Target, glutaredoxin from Saprolegniaceae: MSVYQRIQREIDTHTVMLYIKGTREAPEAGFSSQVVAVFRTLDVDFGVANLLECAELRQAIKDFSNWPTIPQIFIRGKFLGGSDTLLEMYKSGELERILGLSP

Starting binder, a nanobody: QVQLQESGGGLVQAGGSLRLSCAASGNFSGAYFYGWYRQAPGKEREFVAGISDAFTLYADSVKGRFTISRDNAKNTVYLQMNSLKPEDTAVYYCAALSSRPGKEYWGQGTQVTVSS

The site is mostly helical, comprising the target's F31 to T41 and S83 to K91 stretches, plus loop residues A29 and G30. At the start, the binder's CDR1 meets target Q34, its CDR2 lies against T41, L87, Y90 and K91, its CDR3 reaches F31 and D84, and its framework covers A29 and A37. Numbering is sequential along each chain, not an antibody scheme. All structures and binding changes here are computed predictions, not measurements.

## Design 1: A54W

The binder's A54, in CDR2, rests against target K91. A54W versus the starting binder: a large advantage in predicted binding to the starting binder. Tryptophan still meets K91 but finds no new partner, so its bulk may be hard to accommodate in this turn.

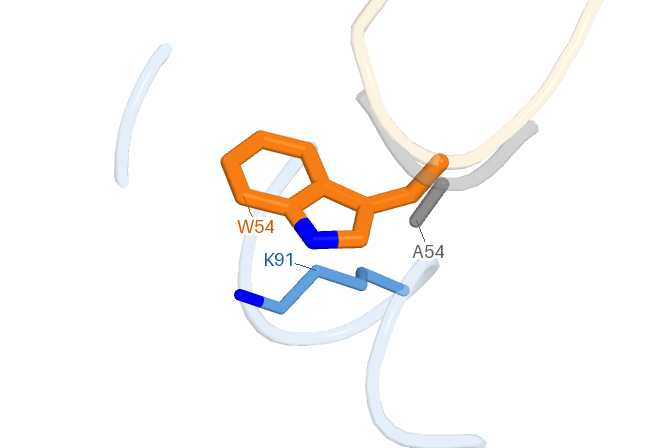
A54W beside target K91, with the old side chain gray, the new one orange and target residues blue. Only one of the repeated predictions is pictured each time, with dashes for its possible hydrogen bonds; the description keeps to bonds found in a majority of the models.

## Design 2: K103R

The binder's K103, in CDR3, only grazes target F31. Compared with the starting binder, the K103R variant shows a large loss of predicted affinity. Arginine keeps the positive charge and the same marginal contact, so the contacts leave the loss unexplained.

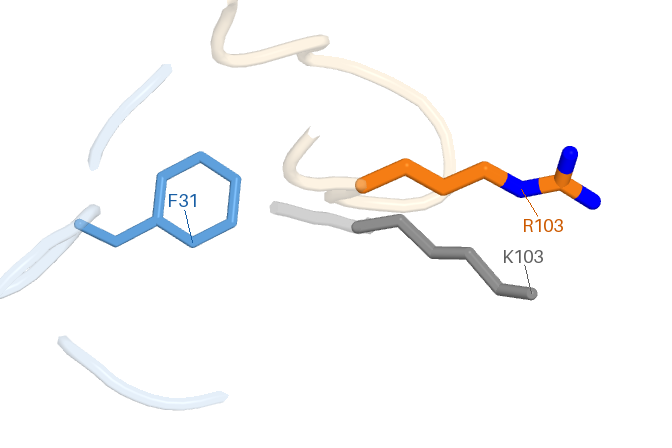
K103R near target F31.

## Design 3: K103A

The same lysine, at the fringe of target F31, is shortened to alanine. The effect on predicted binding is favorable, and this becomes the working design. Alanine also just brushes F31. With arginine faring poorly, a long, positive side chain may be a burden here.

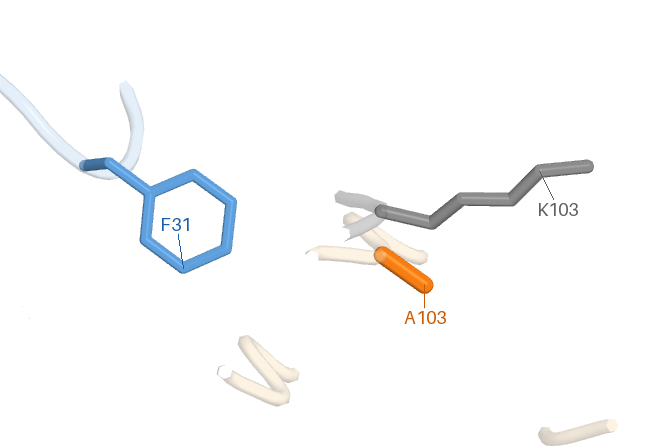
K103A near target F31.

## Design 4: L57I

The binder's L57, in CDR2, sits against target T41 and Y90. The outcome of L57I for modelled engagement is a large loss. Isoleucine touches A37 instead of those residues. It is equally hydrophobic but branches closer to the backbone, which probably spoils the fit between the helices.

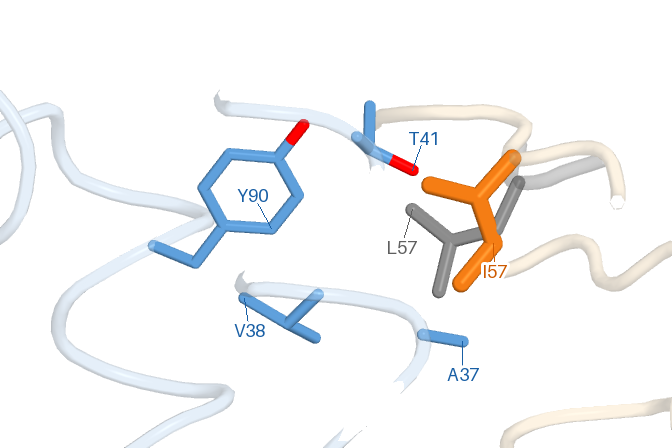
L57I among target A37, V38, T41 and Y90.

## Design 5: S52Y

The binder's S52, in CDR2, has no lasting contact with the target. With S52Y, the binder is expected to bind more avidly, and the edit joins K103A in the working design.

Tyrosine lies against target L87 and E88 and hydrogen-bonds to E88, plausibly filling space that serine left empty. Nearby, binder D53 gains packing with K91 and L57 with V38, while A54 leaves K91 and E104 eases away from F31.

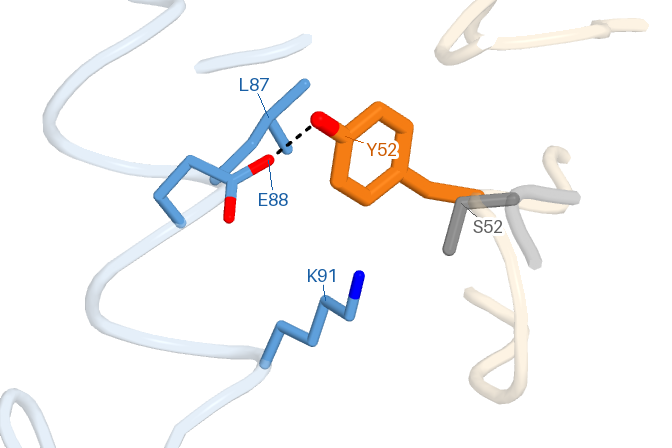
S52Y with target L87, E88 and K91.

## Design 6: S99R

The binder's S99, in CDR3, touches target D84. S99R versus the working design: a tie in predicted binding, so serine stays. Arginine contacts F31 and D84 and hydrogen-bonds to S83 and the I70 backbone. The cost of ordering and desolvating a long, charged side chain may cancel these additions.

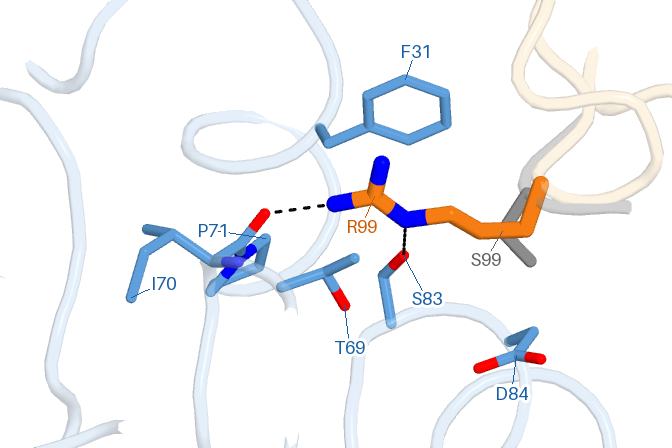
S99R among target F31, I70, S83 and D84.

## Design 7: F33R

The binder's F33, in CDR1, lies against target Q34 and L87. Relative to the working design, the F33R variant shows a steep fall in predicted affinity.

Arginine contacts F31, S83 and L87, hydrogen-bonds to Q34 and S83, and forms a salt bridge with D84. However, binder Y52 and F55 both lose L87, and Y37 loses its hydrogen bond to target S33. The new polar bonds apparently cannot replace the hydrophobic packing around L87.

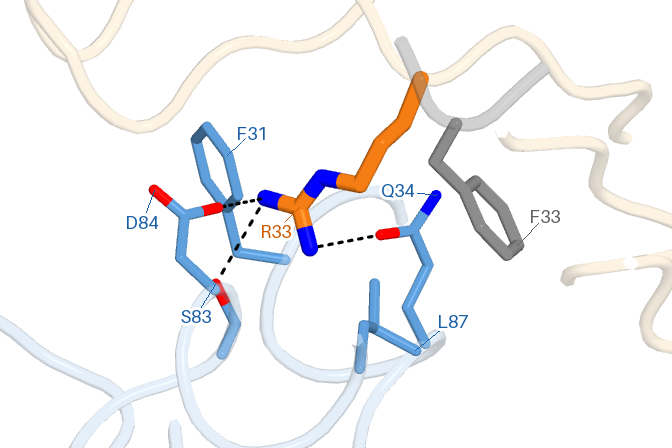
F33R among target F31, Q34, S83, D84 and L87.

## Design 8: F33L

Leucine now replaces the ring that meets target Q34 and L87. The effect on predicted binding is detrimental, though less so than with arginine. Leucine keeps both partners, but binder F55 again loses L87, and Y37 its bond to S33. A smaller, nonplanar side chain may support its neighbors less well.

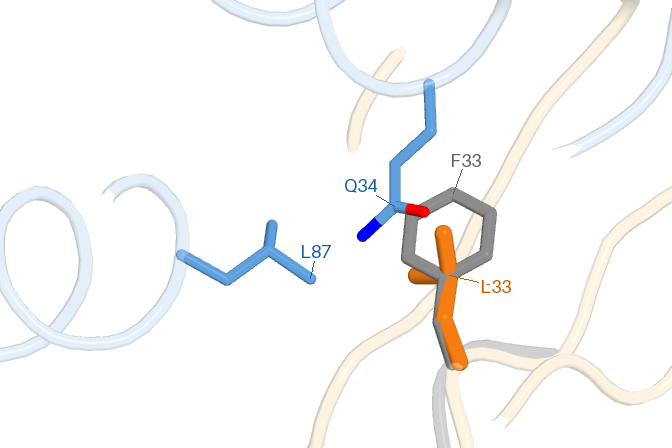
F33L with target Q34 and L87.

## Design 9: F33Y

This edit adds a hydroxyl to the same ring, beside target Q34 and L87. The outcome for modelled engagement is a large loss. Tyrosine holds both contacts, but binder F55 parts from L87 and Y90. Every replacement at 33 separates F55 from L87, suggesting that phenylalanine helps seat the adjacent CDR2.

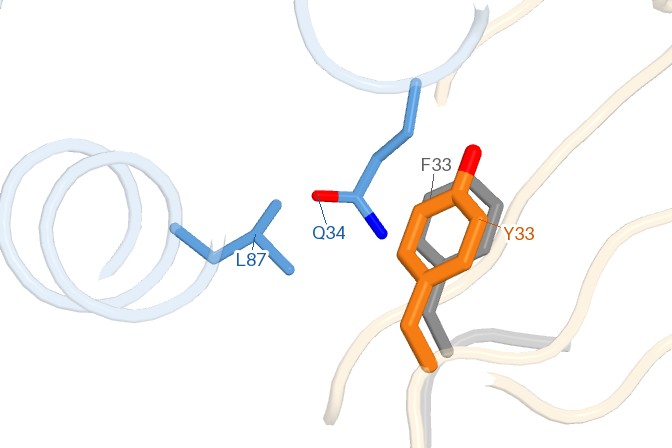
F33Y with target Q34 and L87.

## Design 10: L97I

The binder's L97, in CDR3, covers target G30 and F31. With L97I, the binder is expected to bind far less avidly. Isoleucine has the same partners, so the contacts offer no explanation, though branching near the backbone might strain the loop.

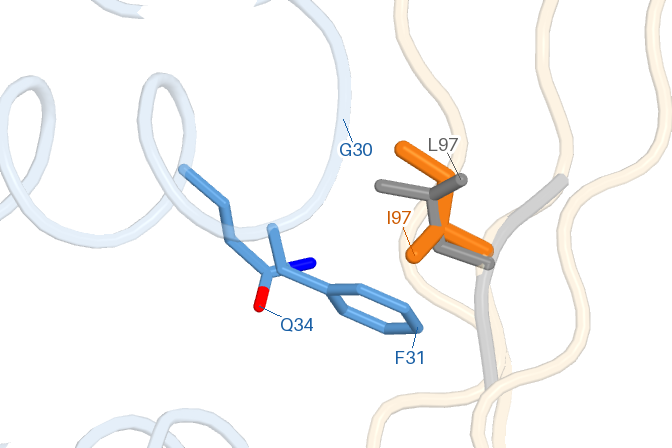
L97I with target G30, F31 and Q34.

## Design 11: E104D

The binder's E104, in CDR3, now only skims target G30 and F31. E104D versus the working design: a large advantage in predicted binding to the working design. Aspartate keeps the charge but, being shorter, brushes only F31, while binder Y52 gains K91. These small shifts do not account for so large a drop.

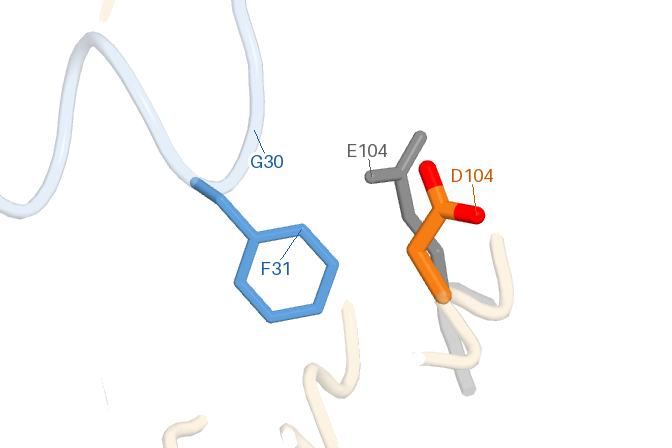
E104D near target G30 and F31.

## Design 12: Y52L

The binder's Y52 contacts target L87 and hydrogen-bonds to E88. Compared with the working design, the Y52L variant shows a large loss of predicted affinity. Leucine retains only L87, while binder F33 and F55 lose that residue and D53 loses its packing with K91. Hydrophobicity alone seems insufficient without tyrosine's reach and hydroxyl.

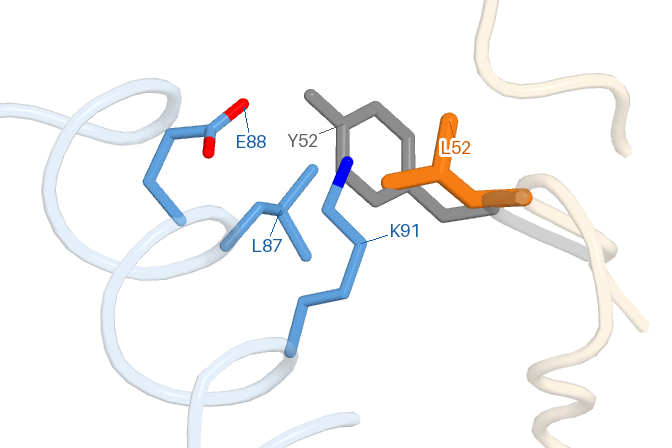
Y52L with target L87, E88 and K91.

## Design 13: D53S

The binder's D53, in CDR2, rests against target K91 and forms a salt bridge with it. The effect of D53S on predicted binding is neutral, and aspartate stays. Serine still touches K91 without the charge pairing, which may be worth little when water competes for it.

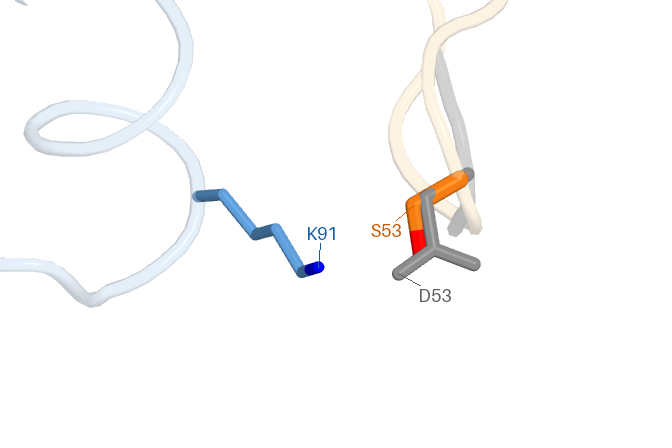
D53S beside target K91.

## Design 14: A54T

The binder's A54 has had no persistent target contact since S52Y. The outcome of A54T for modelled engagement is an improvement, and it joins K103A/S52Y in the working design. Threonine makes no persistent contact either, so any benefit is presumably indirect. A small, polar residue may suit the CDR2 turn where the much larger tryptophan did not.

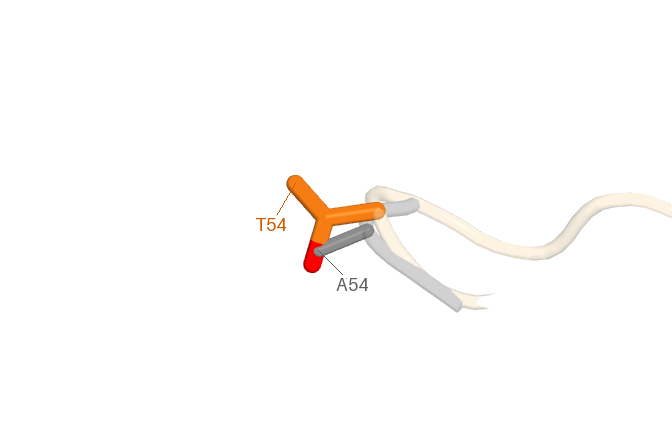
A54T, with no target residue close enough to be drawn.

## Design 15: Y58N

The binder's Y58, in CDR2, makes only glancing contact with target T41. With Y58N, the binder is expected to bind about as before, and tyrosine stays. Asparagine is just as peripheral, suggesting that the ring contributes little to the interface.

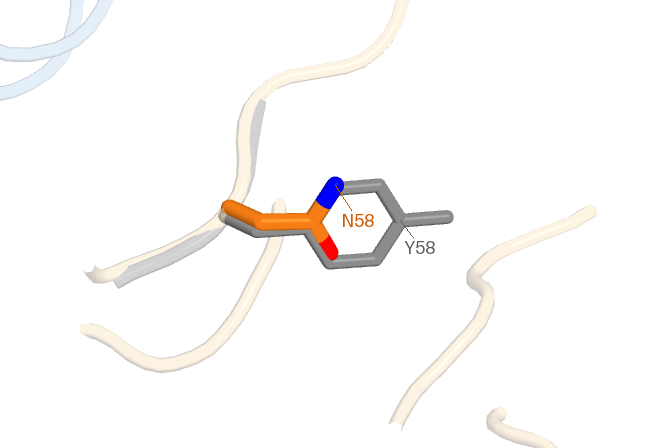
Y58N, with no target residue close enough to be drawn.

## Design 16: L57Q

The binder's L57 now nestles among target A37, V38, T41 and Y90. L57Q versus the working design: a large advantage in predicted binding to the working design. The variant cannot be placed reliably on the target, so its contacts are unknown. A polar amide probably suits this largely nonpolar patch poorly, and the isoleucine result suggests that shape matters too.

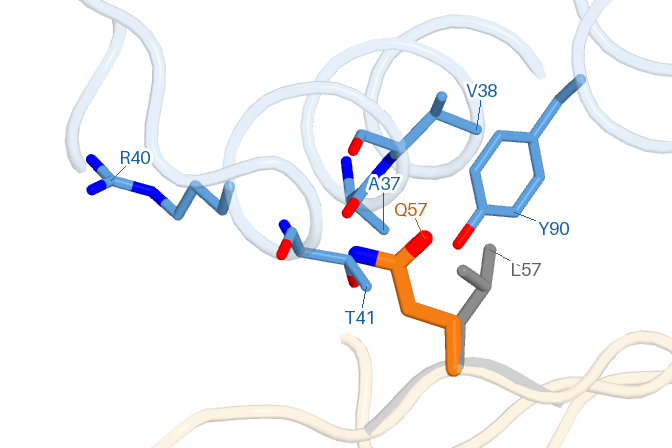
L57Q laid onto the earlier design's pose, among target A37, V38, R40, T41 and Y90.

## Design 17: R100I

The binder's R100, in CDR3, forms a salt bridge with target D84. Relative to the working design, the R100I variant shows essentially no change in predicted affinity, so arginine stays. Isoleucine has no lasting hold on the target. As at position 53, the charge pair appears dispensable.

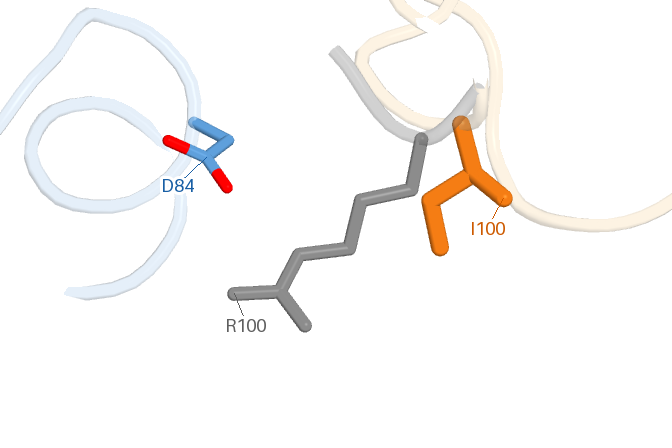
R100I near target D84.

## Design 18: Y52W

Tryptophan replaces the tyrosine that meets target L87 and hydrogen-bonds to E88. The effect on predicted binding is detrimental. The larger ring contacts L87 and Y90 but gives up E88, and binder F55 loses L87. Binder Y37 gains a hydrogen bond to the G30 backbone and E104 closes on F31, apparently without making up the difference.

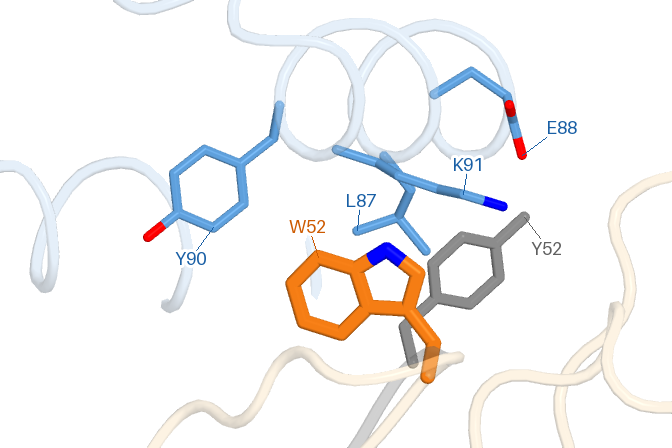
Y52W among target L87, E88, Y90 and K91.

## What the target wants

The best design overall carries S52Y/A54T/K103A. Its modelled interface is confident, and its predicted binding is far better than the starting binder's.

Final sequence: QVQLQESGGGLVQAGGSLRLSCAASGNFSGAYFYGWYRQAPGKEREFVAGIYDTFTLYADSVKGRFTISRDNAKNTVYLQMNSLKPEDTAVYYCAALSSRPGAEYWGQGTQVTVSS

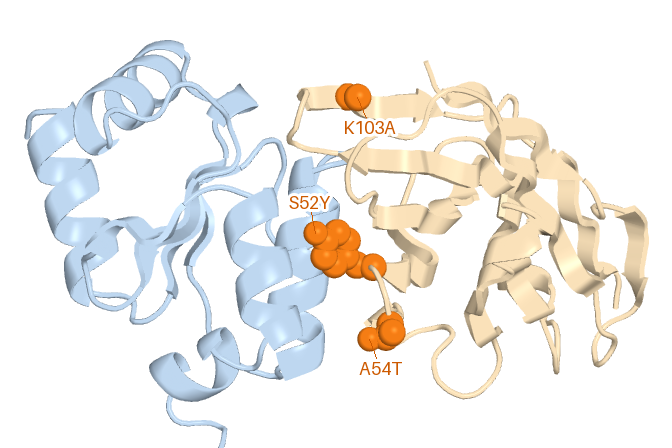
The final complex, with the target pale blue, the binder pale orange and the side chains changed from the start as orange spheres.

The predictions favor a closely fitted hydrophobic cluster around target L87 and Y90. On the binder, that means phenylalanine at 33 against Q34 and L87, and tyrosine at 52, whose ring covers L87 while it hydrogen-bonds to E88. Leucine is preferred both at 57, among A37, V38, T41 and Y90, and at 97, over G30 and F31. Binder F55 spans L87, Y90 and K91, while framework Y37, R45 and W106 cover A29 and F47 meets A37, though none of these was varied.

At the edges, the predictions favor alanine at 103, threonine at 54 and keeping glutamate at 104, for reasons the contacts do not reveal. Positions 53, 58, 99 and 100 each tolerate the replacement tried, and either salt bridge, to target K91 or D84, can be removed singly at little predicted cost.

The predictions argue against tryptophan at 54, arginine at 103, and polar or charged groups at 33 and 57. They also warn against assuming that a similar side chain will do: isoleucine for leucine, tyrosine for phenylalanine and aspartate for glutamate all bring large predicted losses here.